# Mutating a nanobody against a Polynucleobacter cytoskeletal protein

The target is a polymer-forming cytoskeletal protein from Polynucleobacter.

Target sequence: MFEFSKKGPMADTQLTYQTTVGTGSSVTGNFTHRGNMLLSGHLVGDIHQDDAAPDAANGFTAVIGKTGFLEGDIHSAHAIIIGRINGSVLAKGRVEVYPGAVVCGDITYTQINVHPDAKVNGNLKCLLPDTLNIAATTTEVDDLASNVVLMTKAEGA

Starting nanobody (both chains are numbered sequentially): QVQLVESGGGLVQTGDSLRLSCAASGRTSSIYAMGWFRQAPGKERELVAAINWSSGSTYYADFAKGRFTISRDNAKNMLYLRMSSLKPEDTAVYYCAANTPYSGYIIEEIFFYWGQGTQVTVSS

In silico complex, binder last:
């Protein structure tokens, strides 16, 4: 029928970091991380995860810590924003934005949690499964209107 | 708004046991997880143990496994840490902490509510 193995701890609720940029440190340039990353300093450039890493099946998380400031975009699978970002979050997975956080840019996600005291100035763009993009497949009915922009929204949100 | 007050710290000898308590008040219905952290002089603060408030699922740091037990009493809004077989290396300020926004994570960076800490000193 069904069987549960009680594994005990909240394993999916704890992150370990392979990369940490500490408070007061400053980095310029794009950064590619394996494993999870904590930014508590200032980074000018984009964050990318290493998609080829053997342990990347569930994706990696970029964490912008309370004292962290990113000027650039996040291309990691998951993002946790506690500090500040001037740029966009281009996640394929989960994005969390905590109290006191400031995001000036767009957030792409499949799951999102934005705390009421967080500040987000930009668009929230949910990635939809292909089965929910029906509007894109129905535009062929109106071939003359191929020149007519049908305002049927096919994108998430 | 969650307020946390620790108690039960003190001076003990190697091999002794000690129970720390933490009383939570305020908007306690929104607590997702609670935990104990400690900070020894000159060291970074570290997680000791954590508990998911509703499910009771627990996590322990490696140094705590087998010696420390985290527990909670939801009806009384109390968190406990029973420490046994104490060693001088366990000397630290112990902090109670709570995470109230739902996140599914147990990392220090998202524990926004903290007690004042209680000193535990283990003499040889």
């Amino acid at each position: 029928m069904f069987e549960f193995s009680k594994k005990g701890p909240m394993a999916d609720t704890q992150l370990t970091y392979q990369t940490t940029v500490g408070t007061g440190s400053s980095v310029t340039g794009n950064f590619t991380h394996r494993g999870n990353m904590l930014l508590s300093g200032h980074l000018v450039g984009d964050i990318h995860q290493d998609d080829a890493a053997p342990d990347a099946a569930n994706g990696f998380t970029a964490v912008i810590g309370k004292t962290g400031f990113l000027e650039g975009d996040i291309h990691s699978a998951h993002a946790i924003i506690i500090g500040r970002i001037n740029g966009s979050v281009l996640a394929k997975g989960r994005v969390e934005v905590y109290p006191g956080a400031v995001v000036c840019g767009d957030i792409t996600y499949t799951q999102i949690n934005v705390h009421p005291d967080a500040k987000v100035n930009g668009n929230l763009k949910c990635l939809l499964p292909d089965t929910l993009n029906i509007a894109a497949t129905t535009t062929e009915v109106d071939d003359l209107a191929s020149n007519v922009v049908l305002m049927t929204k096919a994108e998430g949100a | 708004q969650v307020q946390l007050v620790e108690s039960g710290g003190g001076l003990v000898q190697t091999g002794d046991s000690l129970r720390l308590s933490c009383a939570a008040s305020g908007r306690t219905s929104s607590i997702y997880a609670m935990g104990w952290f400690r900070q020894a002089p000159g060291k970074e603060r570290e997680l000791v143990a954590a508990i998911n408030w509703s499910s009771g699922s627990t996590y322990y740091a490696d140094f705590a496994k087998g010696r420390f037990t985290i527990s909670r009493d939801n009806a009384k809004n109390m968190l406990y840490l029973r420490m046994s077989s104490l060693k001088p290396e366990d000397t630290a300020v112990y902090y109670c902490a709570a995470n109230t926004p739902y996140s599914g994570y147990i990392i220090e960076e998202i524990f926004f509510y903290w007690g004042q800490g209680t000193q535990v000193t283990v003499s040889s």

All structures and binding changes here come from a structure prediction model's assessment of each variant, and none is measured.

## Trial 1

Three mutations fall in the binder's CDR3 loop: glycine 104 to arginine, tyrosine 105 to isoleucine and phenylalanine 112 to leucine. Gly104 grazes the target's Asp12 and Thr13, Tyr105 rests on its Thr13, Leu15, Ile80 and Glu96, and Phe112 covers its Ile82, Tyr98 and Pro99.

Predicted affinity decreases sharply, and the starting design remains the incumbent, the best so far. The model finds no reliable pose. Shrinking two aromatic side chains may sacrifice packing, though the arginine could also contribute.

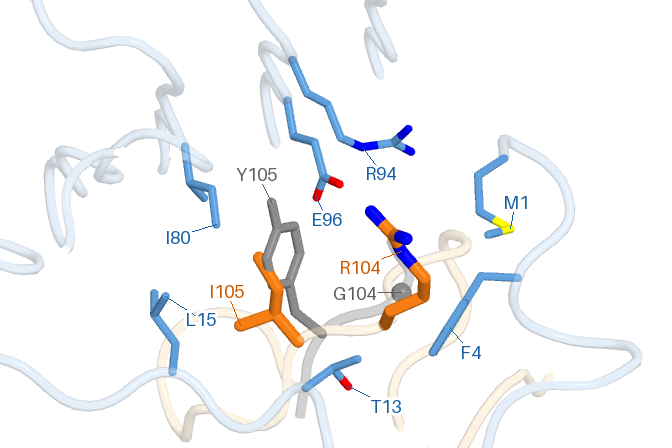
Tyrosine 105 to isoleucine and glycine 104 to arginine near target Thr13, Ile80 and Glu96, with old side chains gray, new ones orange and target residues blue. Only one of the repeated predictions is pictured each time, with dashes for its possible hydrogen bonds; a bond that most other predictions lack is treated as absent in the text.

## Trial 2

This trial changes serine 103 to leucine, glycine 104 to glutamate and isoleucine 110 to serine, all in CDR3. Ser103 hydrogen-bonds to and packs against target Tyr98, Gly104 makes only glancing contact, and Ile110 lies against target Ile82 and Tyr98.

The variant is far less likely to bind, by the model, and is dropped. Its placement is uncertain, but leucine cannot supply serine's side-chain hydrogen bond, and serine offers little of isoleucine's nonpolar surface.

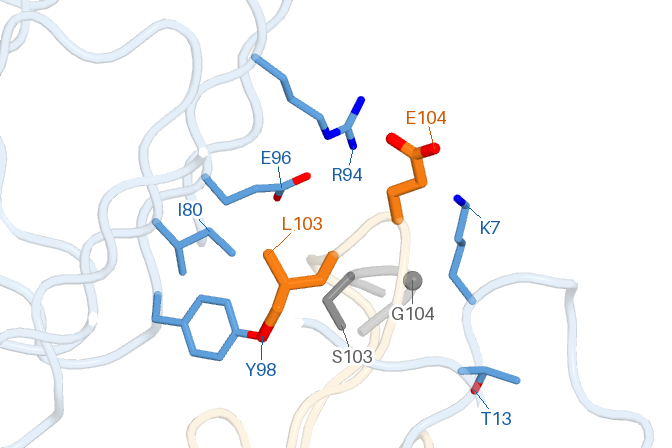
Glycine 104 to glutamate and serine 103 to leucine, with target Thr13, Glu96 and Tyr98.

## Trial 3

The CDR3 mutations are tyrosine 105 to proline, isoleucine 107 to phenylalanine and phenylalanine 112 to histidine. Tyr105 and Ile107 both touch target Leu15, while Phe112 sits on the patch around target Tyr98.

Computed binding goes down steeply, so the incumbent stays. No dependable complex emerges. Proline restricts the backbone and removes its amide hydrogen, which might distort the loop, but the three effects cannot be separated.

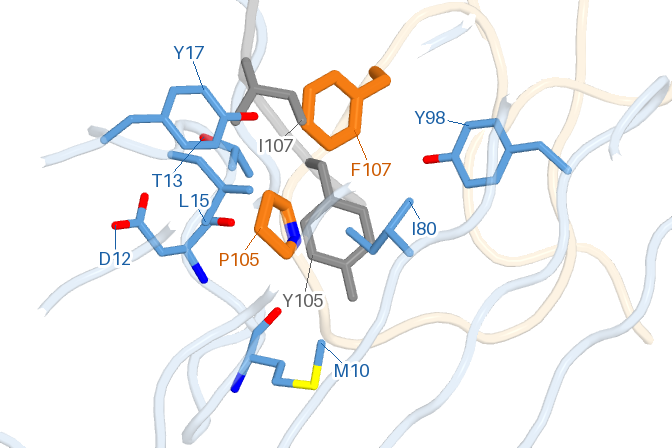
Tyrosine 105 to proline and isoleucine 107 to phenylalanine, with target Thr13, Leu15 and Ile80.

## Trial 4

The only mutation is serine 103 to aspartate, replacing a CDR3 hydrogen bond partner of target Tyr98.

The change is expected to hurt and is discarded. With no trustworthy pose, the reason is an inference: this spot may suit a small neutral hydroxyl better than a carboxylate, particularly with the target's acidic Glu96 nearby.

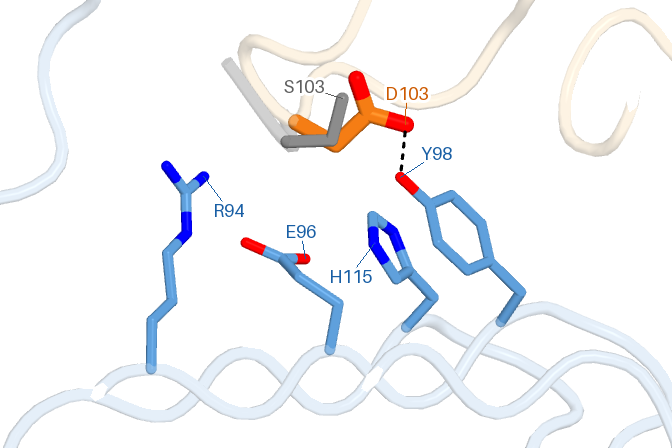
Serine 103 to aspartate, with target Arg94, Glu96 and Tyr98.

## Trial 5

Asparagine 52 to glutamate in CDR2 accompanies serine 103 to glycine and glutamate 109 to tyrosine in CDR3. Asn52 brushes target Met10, and Ser103 bonds to target Tyr98. Glu109 hydrogen-bonds to the target's Tyr17 and packs against that ring and Leu38.

Predicted affinity decreases greatly, leaving the incumbent in place. The model cannot settle on a binding mode, perhaps because two hydrogen-bonding side chains are replaced together.

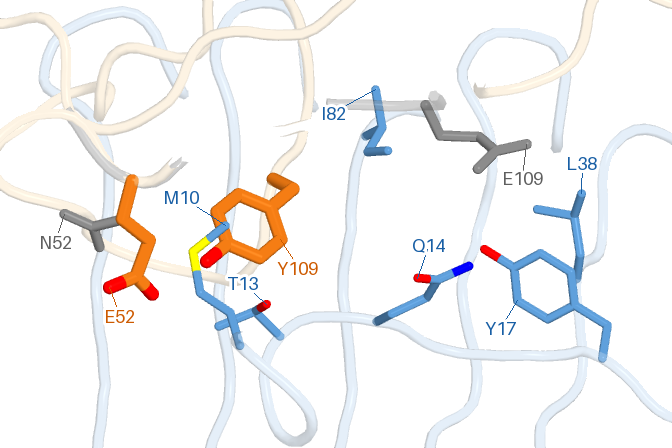
Glutamate 109 to tyrosine and asparagine 52 to glutamate, laid onto the earlier pose, with target Met10, Tyr17 and Leu38.

## Trial 6

Here the binder takes tyrosine 59 to glutamate, proline 101 to phenylalanine and serine 103 to arginine. Tyr59, in CDR2, packs on and hydrogen-bonds to target Gln14. In CDR3, Pro101 meets target Tyr98, Pro99 and His115, and Ser103 shares that tyrosine.

Together these are expected to hurt badly, and none is kept. The pose is unresolved. Two bulky side chains may crowd target Tyr98, and losing the ring against Gln14 could add to the cost.

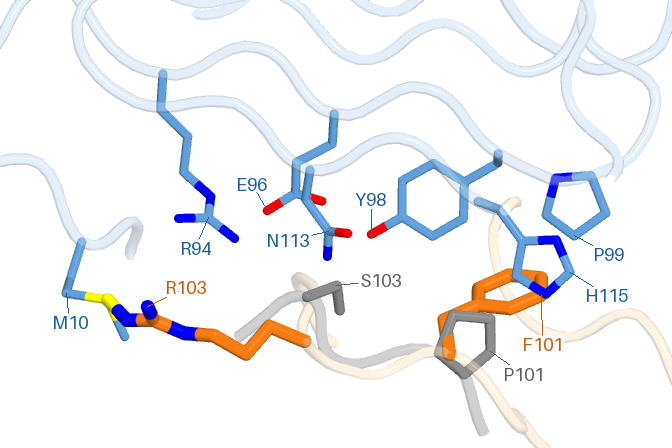
Serine 103 to arginine and proline 101 to phenylalanine, with target Tyr98, Pro99 and His115.

## Trial 7

This variant combines tyrosine 32 to phenylalanine in CDR1 with tyrosine 105 to asparagine and phenylalanine 112 to threonine in CDR3. Tyr32 has no consistent contact, whereas the other two rings cover surfaces that include target Ile80 and Ile82, respectively.

By the model, it is much less likely to bind, and the starting design holds. There is no convincing pose to inspect, but short polar side chains would probably cover those isoleucines poorly.

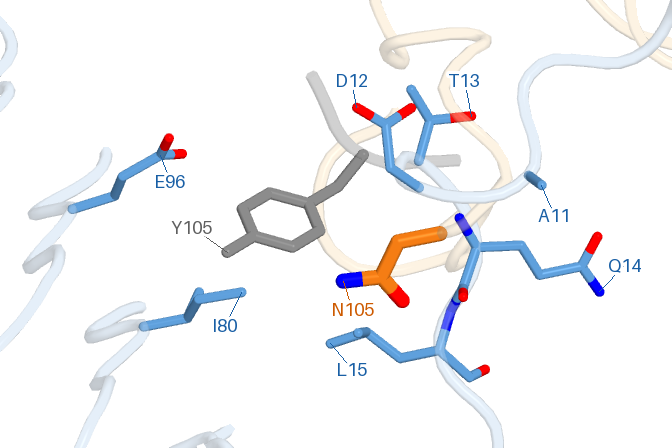
Tyrosine 105 to asparagine, laid onto the earlier pose, with target Thr13, Leu15, Ile80 and Glu96.

## Trial 8

A single CDR3 mutation, proline 101 to asparagine, alters the residue lying against target Tyr98, Pro99 and His115.

Computed binding goes up by a large margin, and this variant becomes the incumbent. Asn101 packs on the same three residues, so its contacts do not explain the gain. Removing proline's backbone constraint may let the loop settle more comfortably.

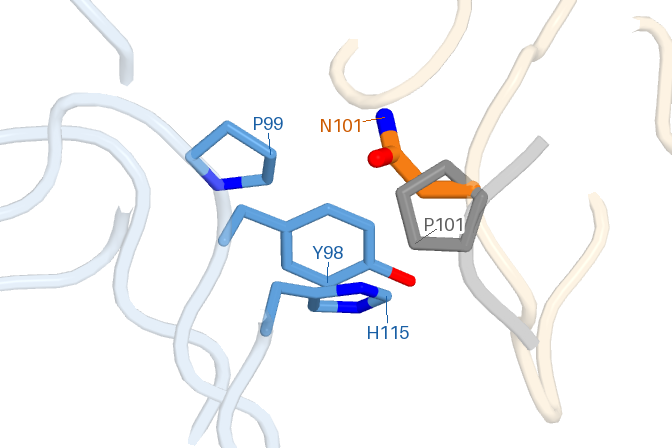
Proline 101 to asparagine, with target Tyr98, Pro99 and His115.

## Trial 9

Isoleucine 51 to phenylalanine in CDR2 joins glycine 104 to histidine and isoleucine 106 to leucine in CDR3. In the incumbent, Ile51 skims target Met10, and the Gly104 backbone hydrogen-bonds to target Glu96. Ile106 packs on target Met10 and Asp12 and pairs backbone to backbone with Thr13.

Predicted affinity increases, and all three are carried forward. Phe51 still only skims Met10. His104 keeps the backbone bond and adds packing on target Arg94. Leu106 stays on Met10, its backbone hydrogen bond now going to target Gln14, and binder Ser103 gains packing on Tyr98. The added packing may help, though no mutation can be credited alone.

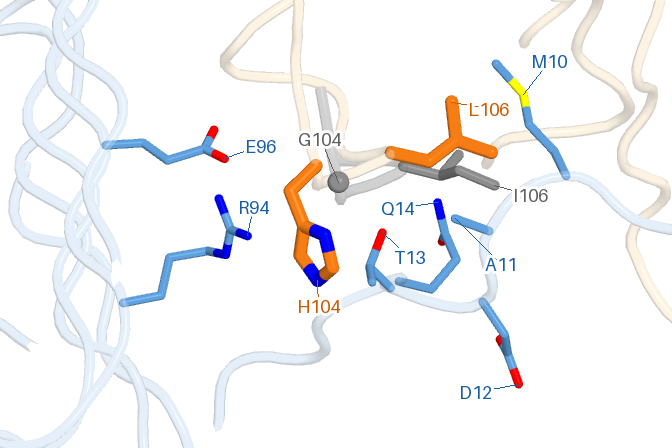
Glycine 104 to histidine and isoleucine 106 to leucine, with target Met10, Gln14, Arg94 and Glu96.

## Trial 10

The mutations are serine 55 to alanine in CDR2, with tyrosine 102 to leucine and glutamate 109 to aspartate in CDR3. Ser55 lightly touches target Lys6, Tyr102 grazes target Tyr98 and Asn113, and Glu109 engages target Tyr17 and Leu38.

Computed binding goes down, so the trial 9 design stays. Ala55 makes no lasting contact. Leu102 forms backbone hydrogen bonds with target Asn113 and His115, and binder Ser103 gains one to Glu96. Asp109 keeps its bond to Tyr17 but loses the packing there and on Leu38. The shorter side chain may cost more than the new bonds return.

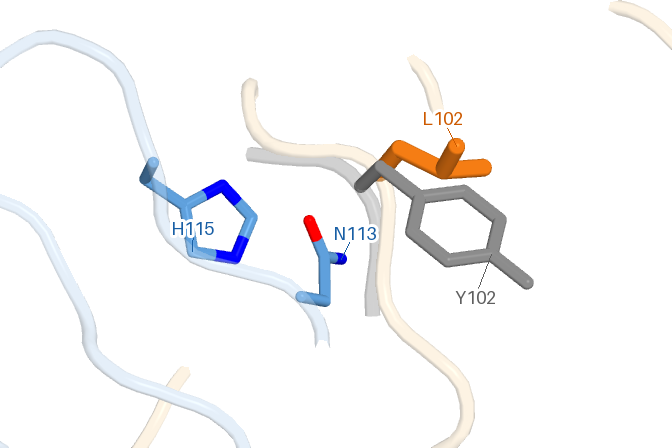
Tyrosine 102 to leucine, with target Asn113 and His115.

## Trial 11

Two reversions, phenylalanine 51 to isoleucine and leucine 106 to isoleucine, come with isoleucine 107 to phenylalanine. Phe51 grazes target Met10, Leu106 contacts target Met10 and Gln14, and Ile107 packs on target Gln14 and Leu15.

The combination is expected to hurt severely and is set aside. The model offers no reliable pose. Both restored isoleucines were present in earlier incumbents, so suspicion falls on Phe107, whose ring may not fit beside Leu15.

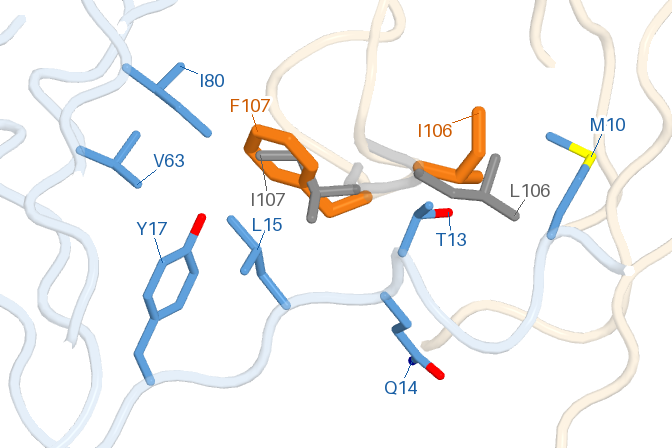
Leucine 106 to isoleucine and isoleucine 107 to phenylalanine, with target Met10, Gln14 and Leu15.

## Trial 12

CDR3 receives tyrosine 102 to lysine, histidine 104 to aspartate and tyrosine 105 to arginine. Tyr102 makes only light contact, His104 engages target Arg94 and Glu96, and Tyr105 spreads across target Thr13, Leu15, Ile80, Arg94 and Glu96.

The variant is more likely to bind, by the model, and becomes the incumbent. Arg105 keeps the packing on Ile80 and forms a salt bridge with Glu96, although it approaches the like-charged Arg94. Asp104 makes a backbone hydrogen bond to Thr13, and Lys102 merely brushes target Asn113 and His115. Binder Ile110 gains packing on Ile82, while Asn101 loses His115.

Arginine plausibly suits a site where a hydrophobic residue adjoins an acid, since it offers both a long aliphatic stem and a positive tip. Its contribution is not isolated, however.

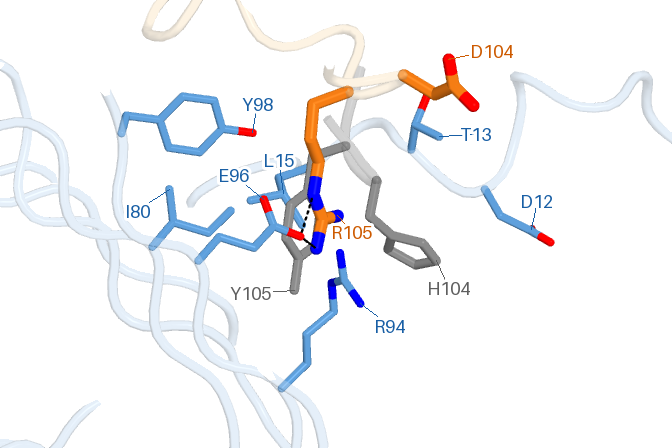
Tyrosine 105 to arginine and histidine 104 to aspartate, with target Thr13, Ile80, Arg94 and Glu96.

## Trial 13

This trial makes asparagine 101 to tyrosine, glutamate 108 to proline and isoleucine 110 to leucine, all in CDR3. Asn101 rests on target Tyr98 and Pro99, Glu108 has no regular partner, and Ile110 covers target Ile82 and Tyr98.

Predicted affinity decreases, and the incumbent is unchanged. Tyr101 and Leu110 keep their predecessors' partners and Pro108 finds none, but the pose shifts. Binder Leu47, in the framework, gains contact with target Gln14, Arg105 with the backbone of Asp12, and Leu106 with Thr13. Meanwhile binder Asn52 and Leu106 leave Met10, and Asp104 loses its bond to Thr13. That exchange may be unfavorable overall.

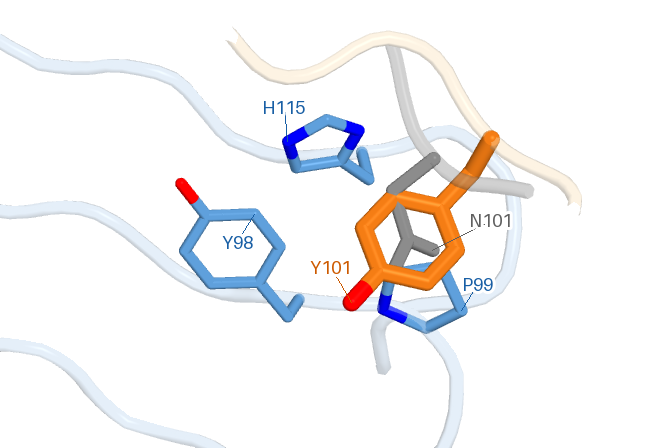
Asparagine 101 to tyrosine, with target Tyr98, Pro99 and His115.

## Trial 14

Asparagine 101 to tyrosine and isoleucine 110 to leucine now come with phenylalanine 112 to aspartate. Asn101 and Ile110 both touch target Tyr98, and Ile110 and Phe112 both touch target Ile82.

Computed binding goes down, and the trial 12 design stands. Leu110 retains its contacts, Tyr101 touches only target Pro99, and Asp112 trades Ile82 for a salt bridge with target Lys66. Again the pose moves, with binder Leu47 reaching Gln14 and Asp104 losing its Thr13 bond. The recurrence suggests that one or both shared mutations displace the loop, and the salt bridge does not rescue the variant.

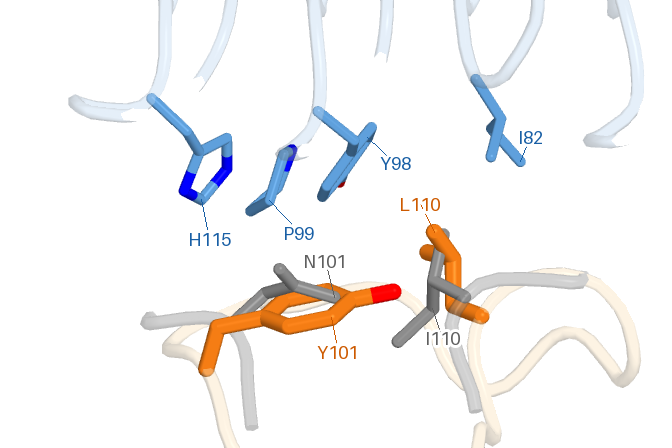
Asparagine 101 to tyrosine and isoleucine 110 to leucine, with target Ile82, Tyr98 and Pro99.

## Trial 15

The CDR3 changes are asparagine 99 to aspartate, arginine 105 to proline and isoleucine 107 to phenylalanine. Asn99 has no stable contact, Arg105 engages target Ile80 and Glu96, and Ile107 lies on target Gln14 and Leu15.

The model makes this variant far less likely to bind, and it is dropped. Its pose is uncertain. Proline cannot form the salt bridge, and the bulk of Phe107 is again suspect.

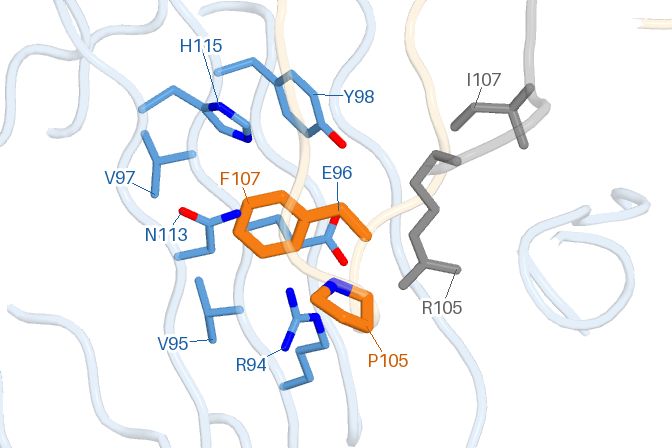
Arginine 105 to proline and isoleucine 107 to phenylalanine, laid onto the earlier pose, with target Arg94, Glu96 and Tyr98.

## Trial 16

Serine 103 to threonine, aspartate 104 to glycine and isoleucine 110 to glutamine are made together in CDR3. Ser103 bonds to target Tyr98, the Asp104 backbone bonds to target Thr13, and Ile110 packs on target Ile82 and Tyr98.

Predicted affinity decreases markedly, so the incumbent remains. No credible pose appears. Earlier incumbents tolerated Gly104, so likelier causes are a polar glutamine on a hydrophobic patch or threonine's extra methyl group in a tight space.

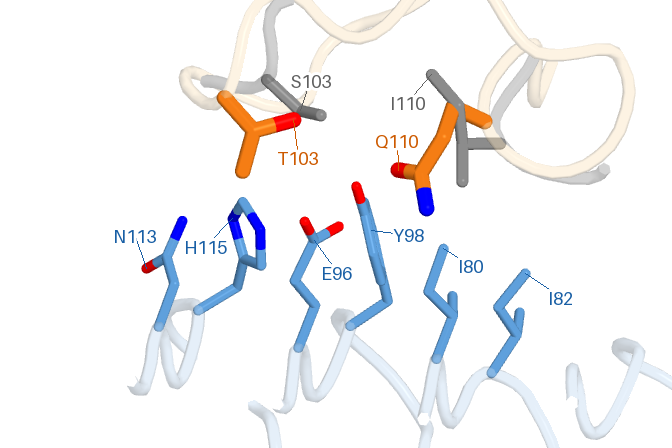
Isoleucine 110 to glutamine and serine 103 to threonine, laid onto the earlier pose, with target Ile82, Glu96 and Tyr98.

## Trial 17

This variant carries lysine 102 to tyrosine, arginine 105 to proline and leucine 106 to isoleucine in CDR3. Lys102 grazes target Asn113 and His115, and Arg105 pairs with target Glu96. Leu106 packs on target Met10 and now hydrogen-bonds through its backbone to Thr13.

These mutations are expected to hurt greatly and are not kept. The model cannot place the binder reliably. Two of them restore starting residues, which leaves proline, with its rigid backbone and lack of charge, as the main suspect.

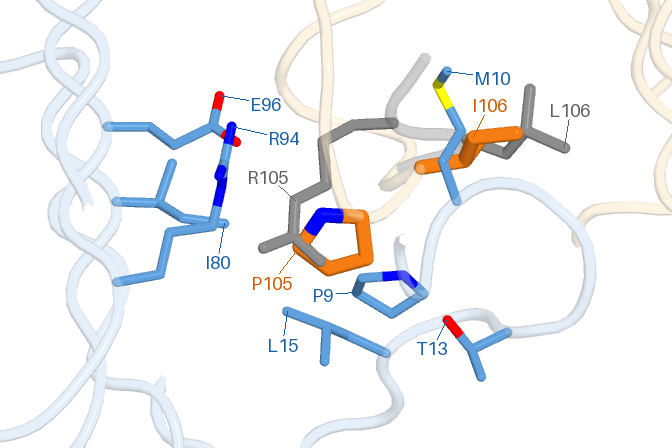
Arginine 105 to proline and leucine 106 to isoleucine, with target Met10, Thr13, Ile80 and Glu96.

## Trial 18

Tyrosine 59 to isoleucine in CDR2 is combined with asparagine 101 to tryptophan and isoleucine 107 to asparagine in CDR3. Tyr59 and Ile107 both contact target Gln14, Ile107 also covers Leu15, and Asn101 meets target Tyr98 and Pro99.

Computed binding goes down drastically, and the incumbent stays. The pose is undetermined, but the variant gives up a hydrogen-bonding ring and a hydrophobic contact, and tryptophan may be too large for position 101.

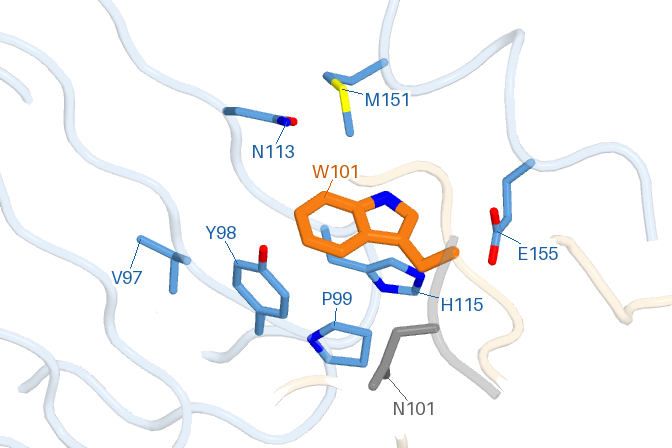
Asparagine 101 to tryptophan, with target Tyr98, Pro99 and His115.

## The best design

The trial 12 design is best overall, with a confidently modelled interface and much higher predicted affinity than the start. It carries Asn101 from trial 8, Phe51 and Leu106 from trial 9, and Lys102, Asp104 and Arg105 from trial 12.

Final sequence: QVQLVESGGGLVQTGDSLRLSCAASGRTSSIYAMGWFRQAPGKERELVAAFNWSSGSTYYADFAKGRFTISRDNAKNMLYLRMSSLKPEDTAVYYCAANTNKSDRLIEEIFFYWGQGTQVTVSS

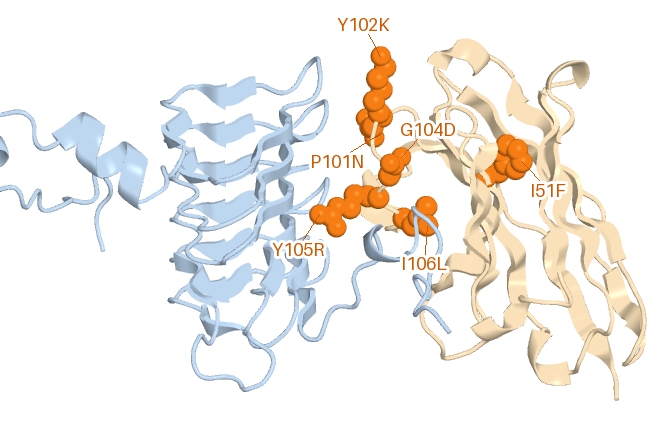
The whole final complex, with the target pale blue, the binder pale orange and side chains that differ from the start as orange spheres.

## What this target wants

The predictions favor an interface carried mostly by CDR3. Around the target's Tyr98, Pro99 and Ile82, they favor asparagine at binder position 101, a small hydroxyl at 103, and hydrophobic packing from Ile110 and Phe112. At 105 they favor a long side chain that reaches target Ile80, with arginine also pairing with Glu96.

Along the target's stretch from Met10 to Tyr17, the preferred design uses backbone hydrogen bonds from binder positions 104 and 106 and aliphatic side chains at 106 and 107. Binder Tyr59 holds target Gln14, and Glu109 is long enough both to bond to Tyr17 and to pack on Leu38. Positions 102 and 104 appear more tolerant of side-chain changes.

The predictions argue against aromatic residues at 101, replacing Ser103, proline or short side chains at 105, phenylalanine or asparagine at 107, and polar residues at 110 or 112. Only asparagine at 101 and aspartate at 103 are tested alone, so the other preferences are inferences from combined mutations.